Designing an antibody Fv against a heavy-metal-associated domain

The surface this antibody Fv covers is a helix, a pair of strands and a short acidic loop on a heavy-metal-associated domain-containing protein from Mycetocola. All structures and outcomes here are computed: they describe the quality of a predicted interface, and no experiment supports them.

Target sequence: MGLKTTLLTITGMHNSFCVNKILREFEALDGVTAEVDLASGRARVLASEDTDQGALVTAVSNAGYSAAVVAI

Starting design: VH: EVQLVESGGGLVQPGGSLRLSCAASGFPVGLKWMNWVRQAPGKGLEWVGQILNIMSDGTTHYAESVKGRFTISRDDSKNSLYLQMNSLKTEDTAVYYCARSFPNSLPMNYWGQGTTVTVSS VL: DIVMTQTPLSLSVTPGQPASISCKSSQSLVASNGLTMMNWVLQKPGQSPQRLIYEVSIRSSGVPDRFSGSGSGTDFTLKISRVEAEDVGVYYCMQTLGPYTFGQGTKLEIK

Folding the sequences together gives this model.
């Protein structure tokens, strides 16, 4: 099936524990994998093409941080 | 629903080869880390190896006991994981499970039902 | 490889009583990202393994709160506060810091 990359900007991350909390929330999304870069405050999310980007933002919010989608 | 189904087990002579398959449904197999774990009759669990996700370029790792004899691969178009077993030994006799992991920390939150390999003359 | 040593290898427990399983690793399981790479797996009779606990103490979805994990560094414990008949099976600790390794397993039986 088709895969799609979504870039997120994430605010509020201070250390690797913040990153790990966000990654755990992405784990709950079966069609999703991600890399989170603490220094840039960005996440690169690879997911099924039909994945709701709102679910990605919600996952970051559930971890306690804010995210916005970056067009690419 | 996430589901993993192993197949391809059977009886094989020492020195022979066999290829196991693991059909994944409910998620794209290339987005997660995928593992093979085996269990010899009456024995405990032994990790065989893994293939990492697409973001990690499908890097593989193997237990020392199978290195050089076993190869893990993935076919994203069939959403399937494979274990190619060569130069089989009687000690490779086991039930073989595939299992899904989350990248970077967490193993094996979904397991298949297993497929049985018997290596015997 | 990191050696995982479980004690005891067998437990026989009266229903309603607690159970405790120890797991010791041959080296620290703390990764560079600060996470401790220690997990518990249960295999019930005739079933595939299932993850019980990850990252020392976090219960997998659907695991009752009578199961708890604790420990740090090299010493880890799984506790069942009140054993039930459905808890019968073999419990394995597993590390994921290096090439994955399991403990020998602890068989839990009901008296």
């Amino acid at each position: 099936m088709g895969l799609k990359t979504t870039l997120l900007t994430i605010t509020g991350m201070h250390n690797s524990f913040c990153v790990n909390k966000i990654l755990r929330e992405f784990e709950a999304l079966d069609g999703v994998t991600a890399e989170v870069d603490l220094a840039s405050g960005r996440a690169r999310v690879l997911a099924s093409e039909d994945t709701d980007q709102g679910a990605l933002v919600t996952a970051v919010s559930n971890a306690g941080y804010s995210a916005a989608v970056v067009a690419i | 629903e996430v589901q993993l189904v192993e197949s391809g087990g059977g009886l094989v002579q020492p020195g022979g080869s066999l290829r196991l398959s693991c059909a994944a449904s409910g998620f794209p197999v290339g987005l997660k880390w995928m593992n093979w774990v085996r269990q010899a009759p009456g024995k405990g669990l032994e990790w065989v190896g893994q293939i990492l996700n697409i973001m990690s370029d499908g890097t593989t790792h193997y237990a020392e006991s199978v290195k050089g004899r076993f190869t893990i691969s993935r076919d994203d178009s069939k959403n399937s994981l494979y274990l190619q077993m060569n130069s089989l030994k009687t000690e490779d006799t086991a039930v073989y499970y595939c299992a899904r992991s989350f990248p970077n920390s967490l193993p094996m939150n979904y397991w298949g039902q297993g497929t049985t390999v018997t290596v015997s003359s | 490889d990191i050696v995982m040593t479980q004690t005891p290898l067998s437990l026989s427990v009266t229903p309603g009583q607690p159970a405790s399983i120890s797991c010791k690793s041959s080296q620290s399981l703390v990764a560079s990202n600060g996470l401790t790479m220690m997990n518990w797996v249960l295999q019930k009779p005739g079933q595939s393994p299932q993850r019980l606990i990850y990252e020392v103490s976090i219960r997998s979805s659907g695991v009752p709160d009578r199961f708890s994990g604790s420990g740090s560094g090299t010493d880890f414990t799984l506790k069942i506060s009140r054993v039930e008949a459905e808890d019968v099976g073999v419990y394995y600790c597993m590390q994921t810091l290096g090439p994955y390794t399991f403990g020998q397993g602890t068989k839990l039986e009901i008296k």

The binder's heavy and light chains take the prefixes H: and L:, with sequential numbering along each chain, and target residues have no prefix. Each trial alters the template, meaning the best design so far, and is judged against it.

1. In CDR-H1, H:Lys32 rests against Asp30 in the target's loop and hydrogen bonds to the backbone of Val32. What does H:K32L do? The design ranks far lower and is dropped. It cannot be placed reliably on the target, plausibly because leucine has no amino group to offer a backbone oxygen.

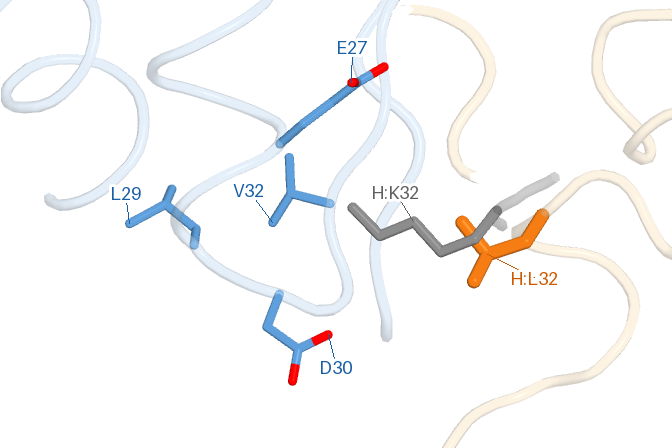
H:K32L beside Glu27, Leu29, Asp30 and Val32, with the old side chain gray, the new one orange and target residues blue. Dashes in these pictures mark polar contacts in a single prediction; some don't hold up in repeat predictions, and the text doesn't count them.

2. H:Ile54 in CDR-H2 touches Leu46, while L:Asn33 in CDR-L1 shares a backbone hydrogen bond with Ser16. How does H:I54M/L:N33Y fare? It is a poorer predicted binder, so the template stays. The methionine reaches Leu3 as well as Leu46, but the tyrosine only grazes Ser16 and Phe17. The missing hydrogen bond may be the cost, though neither change is tested alone.

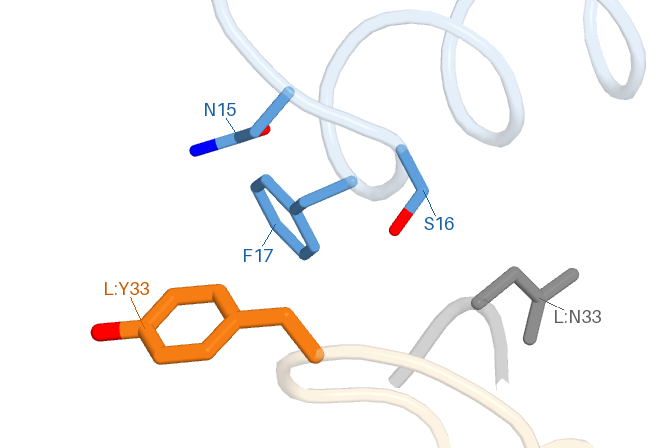
L:N33Y near Asn15, Ser16 and Phe17, with the old binder superimposed on the new pose.

3. What if H:K32H puts a polar ring where lysine meets Asp30 and the Val32 backbone? The change is predicted to be strongly deleterious and is discarded. No dependable binding arrangement emerges. Histidine can donate a hydrogen bond but is shorter and mostly uncharged, which suggests that reach or charge matters here.

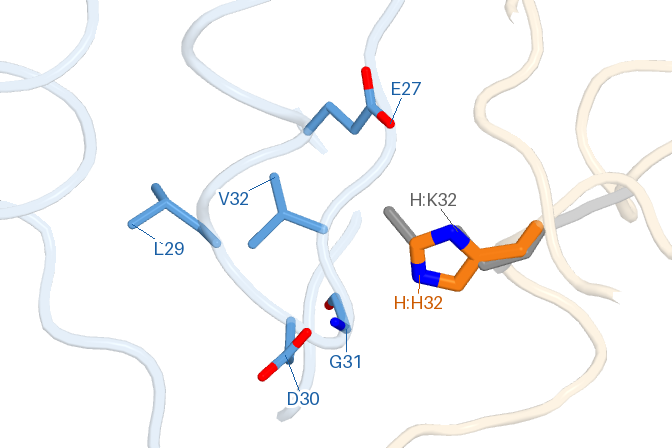
H:K32H with Glu27 and the stretch from Leu29 to Val32.

4. H:Phe102 in CDR-H3 lies against Leu23 and Glu27 on the helix. How does the more flexible H:F102M compare? It ranks about level, and phenylalanine stays. Methionine touches Arg24 and Glu27, and H:Lys32 gains a salt bridge to Glu27. An aromatic ring seems dispensable when another sizeable nonpolar group takes its place.

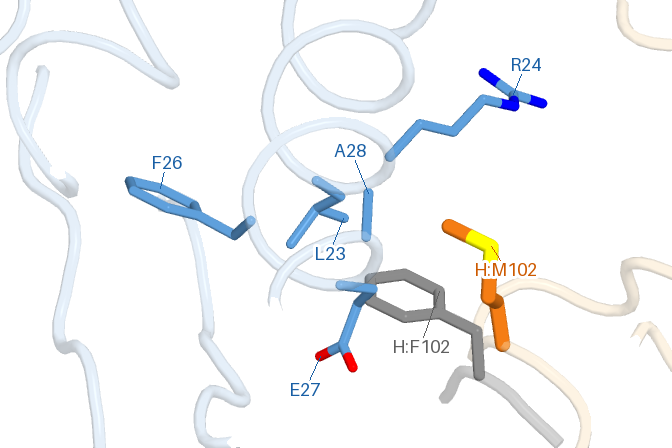
H:F102M among Leu23, Arg24, Phe26 and Glu27.

5. H:Phe27 in CDR-H1 leans on Asp30. What follows from shrinking it with H:F27T? The design ranks lower and is set aside. Its placement on the target is uncertain; a small, branched threonine may fail to cover Asp30 or to support the shape of CDR-H1.

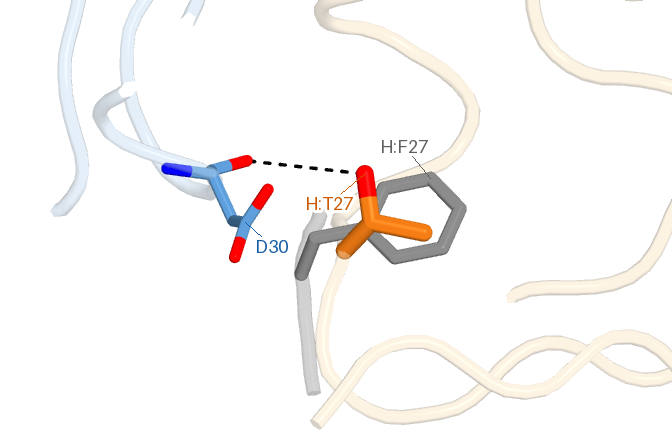
H:F27T next to Asp30.

6. H:Met55 in CDR-H2 spreads over Thr33, Ala34, Glu35, Arg44 and Leu46 on the strands. Where does H:M55L rank? The change is predicted to be neutral and is not adopted. Leucine keeps all these neighbours except Arg44, so nonpolar coverage probably matters more than methionine itself.

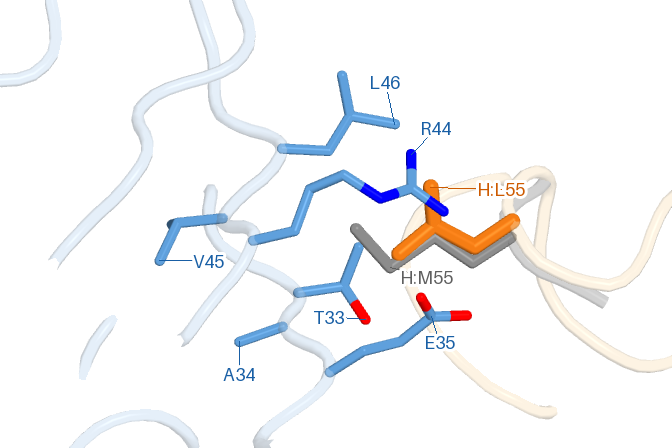
H:M55L with strand residues Thr33 to Glu35 and Arg44 to Leu46.

7. L:Ser60 in CDR-L2 has no lasting contact with the target. What comes of adding a negative charge through L:S60D? The result is a better predicted binder and becomes the template. The aspartate has no consistent target partner either, so the contacts leave this gain unexplained.

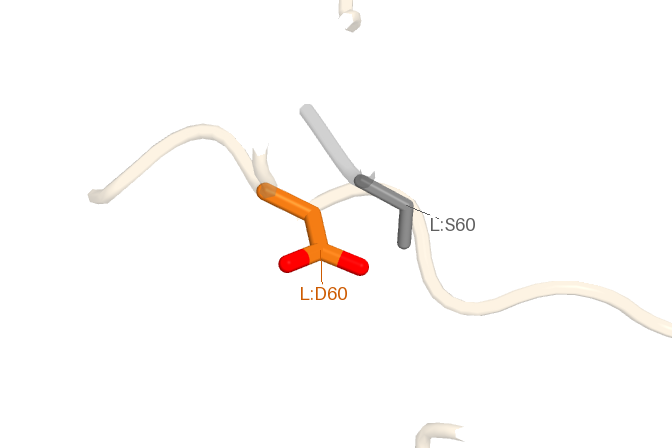
L:S60D, with no target residue near enough to show.

8. H:Leu31 in CDR-H1 nestles among Leu3, Gly31, Val32, Thr33 and Leu46, with a backbone hydrogen bond to Thr33. H:Phe102 now touches Leu23, Phe26, Glu27 and Thr33. What happens with H:L31F/H:F102K? The pair ranks far lower and is dropped, with no trustworthy placement on the target. The ring may crowd the leucine's niche, or the lysine may bury a charge against nonpolar residues; the trial cannot separate these effects.

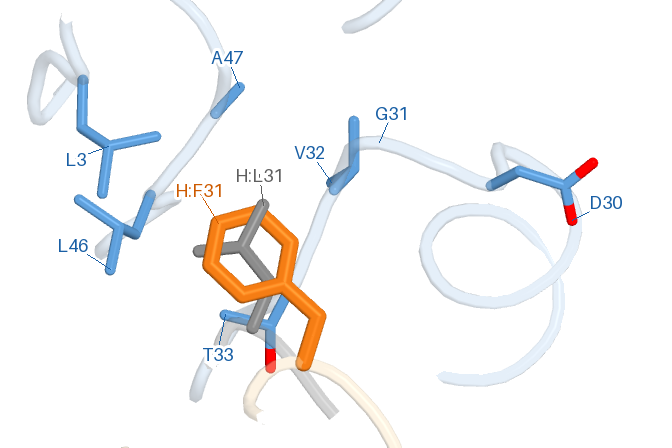
H:L31F amid Leu3, Gly31, Val32, Thr33 and Leu46.

9. H:Arg100 in CDR-H3 forms a salt bridge with Asp30. How does the interface respond to H:R100H? This is a much poorer predicted binder, and arginine stays. The model settles on no reliable complex, probably because the shorter, largely neutral histidine cannot maintain the charge pair.

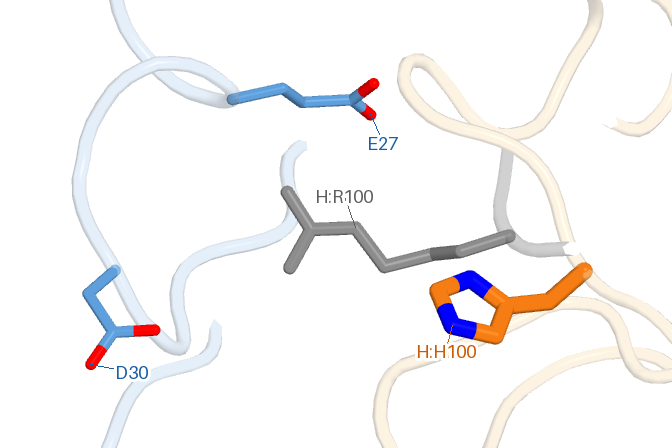
H:R100H alongside Glu27 and Asp30.

10. Neither H:Ser56 in CDR-H2 nor L:Gly98 in CDR-L3 touches the target consistently. What is the effect of H:S56K/L:G98S? The design ranks higher, and both changes enter the template. The lysine forms a salt bridge with Glu35 on a strand, while the new serine finds no regular target partner. That bridge is the likelier explanation, but neither change is isolated.

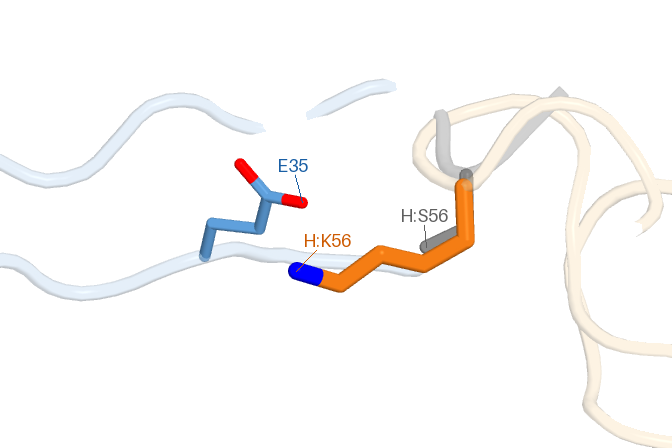
H:S56K shown with Glu35.

11. In this template, H:Lys32 lies against Asp30 and hydrogen bonds to the backbones of Leu29, Asp30 and Val32. What does H:K32L do in this setting? It is again predicted to be strongly deleterious and is rejected. Leucine makes no persistent contact, and the binder shifts. H:Pro28 meets Met1 and Leu3, and H:Asn104 gains a backbone hydrogen bond with Glu27, but H:Val2 and H:Phe27 leave Asp30, and H:Leu31 loses its bond to Thr33. The lysine appears to hold its neighbours in register on the loop.

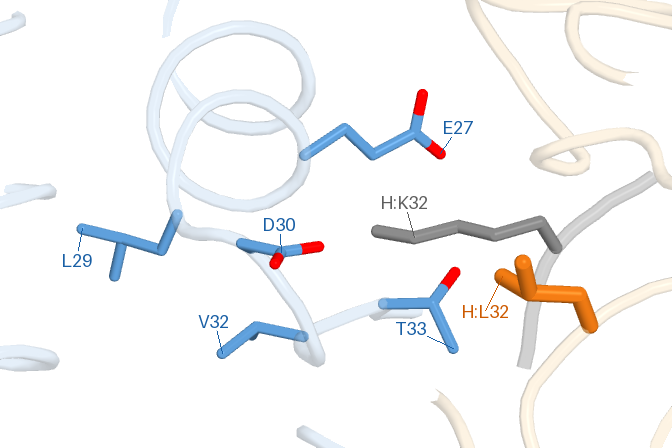
H:K32L with Glu27, Leu29, Asp30, Val32 and Thr33.

12. L:Glu55 in CDR-L2, paired with Arg24 at the start, now hydrogen bonds to Asn20. What if L:E55Q removes its charge? The change is predicted to be beneficial and is carried forward. Glutamine only brushes Asn20. Elsewhere, H:Leu106 replaces H:Asn104 against Leu23 and H:Asn109 settles against Glu27, while H:Lys32 loses its bonds to Leu29 and Asp30. The gain may come indirectly, through a better fit of CDR-H3 on the helix.

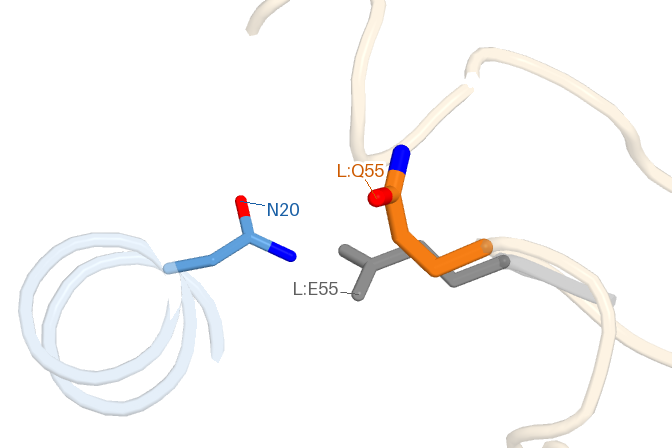
L:E55Q beside Asn20.

13. H:Ser105 in CDR-H3 hydrogen bonds to Asn20. How does H:S105Y, with its hydroxyl on a large ring, compare? It ranks lower, leaving the template unchanged. Tyrosine finds no stable contact, H:Leu106 leaves Leu23 and Arg24, and H:Met55 leaves Ala34, although H:Lys32 regains its loop bonds and H:Asn104 returns to Leu23. The ring is probably too bulky to take over serine's role.

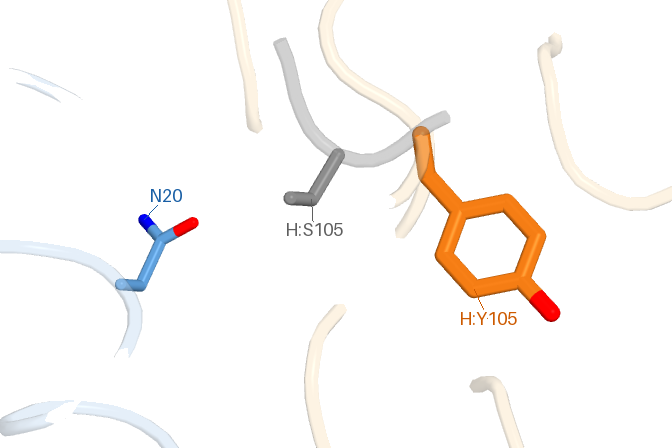
H:S105Y shown with Asn20.

14. What happens when H:R100I puts a branched hydrocarbon in place of the arginine paired with Asp30? The design is a far poorer predicted binder and is discarded. Isoleucine does not engage the target steadily, H:Leu106 loses Arg24, and L:Leu35 loses Phe17. Together with the histidine result, this points to a need for a long, positive side chain.

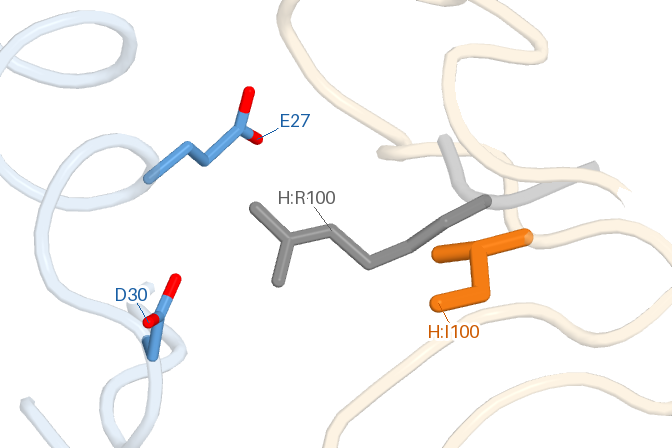
H:R100I with Glu27 and Asp30.

15. L:Gly34 in CDR-L1 just skims Phe17. What does adding a side chain with L:G34L bring? The ranking hardly moves, and glycine stays. Leucine also only skims Phe17, so its extra bulk apparently adds little to the interface.

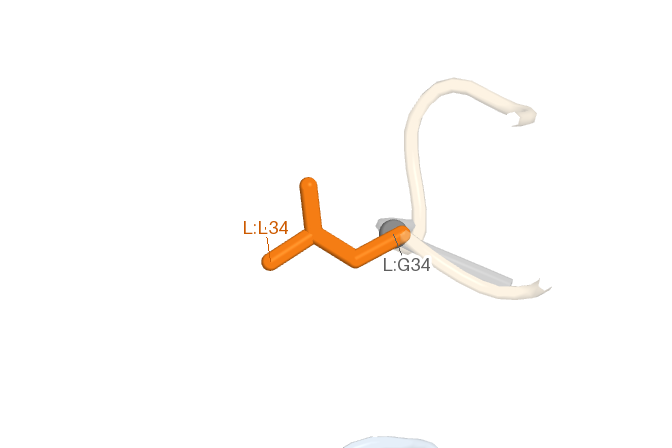
L:G34L, with no target residue close enough to appear.

16. Next door, L:Leu35 contacts Ser16, Phe17 and Asn20. How does its isomer do in L:L35I? The change is predicted to be neutral and is not kept. Isoleucine retains Phe17 and Asn20 but not Ser16, and L:Tyr54 loses a hydrogen bond to Arg24. This part of the interface seems tolerant of a modest difference in shape.

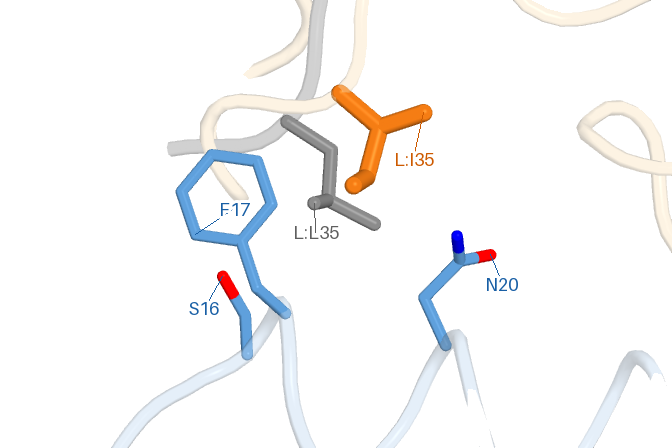
L:L35I near Ser16, Phe17 and Asn20.

17. H:Pro103 in CDR-H3 makes glancing contact with Leu23. What results from H:P103N? The design ranks higher and becomes the template. Asparagine touches Leu23 just as lightly. H:Lys32 recovers its bond to the Asp30 backbone, while H:Leu31 loses contact with Val32 and L:Tyr54 its bond to Arg24. Removing proline's constraint may let CDR-H3 settle, but the contacts give no clear explanation.

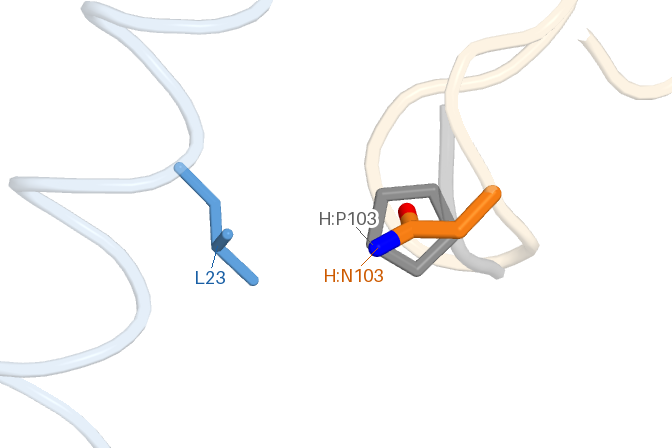
H:P103N next to Leu23.

The best design overall carries H:S56K/H:P103N/L:E55Q/L:S60D/L:G98S. It ranks far higher than the start, and its interface is predicted with confidence.

Final design: VH: EVQLVESGGGLVQPGGSLRLSCAASGFPVGLKWMNWVRQAPGKGLEWVGQILNIMKDGTTHYAESVKGRFTISRDDSKNSLYLQMNSLKTEDTAVYYCARSFNNSLPMNYWGQGTTVTVSS VL: DIVMTQTPLSLSVTPGQPASISCKSSQSLVASNGLTMMNWVLQKPGQSPQRLIYQVSIRDSGVPDRFSGSGSGTDFTLKISRVEAEDVGVYYCMQTLSPYTFGQGTKLEIK

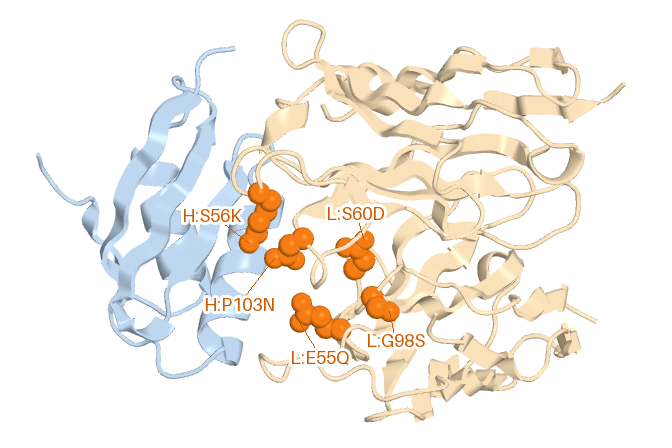
The whole final complex, with the target pale blue, the binder pale orange and side chains that differ from the start as orange spheres.

Above all, the predictions favor long, positive side chains at the target's Asp30 loop: H:Arg100 for the salt bridge and H:Lys32 for the backbone oxygens. Histidine or a branched hydrocarbon ranks far lower at either position. Beside them, the ring of H:Phe27 is preferred to threonine.

On the strands, the favored design lays down nonpolar side chains at H:Leu31, H:Ile54 and H:Met55, with leucine serving about equally at the last. H:Asn53 hydrogen bonds to Thr33, and H:Lys56 pairs with Glu35. On the helix, it uses H:Leu106 and a large nonpolar residue at H:102, either phenylalanine or methionine, while L:Arg51 and H:Asn109 engage Glu27. Near Asn20, the predictions prefer a small serine at H:105 and an uncharged glutamine at L:55, which hydrogen bonds to Asn20 in the final model.

The predictions argue against tyrosine at H:105 and against the pairs H:L31F/H:F102K and H:I54M/L:N33Y, whose individual changes remain unresolved. They also favor L:Asp60 and H:Asn103, which have little or no target contact, so positions outside the main contacts are worth varying while the charged anchors stay in place.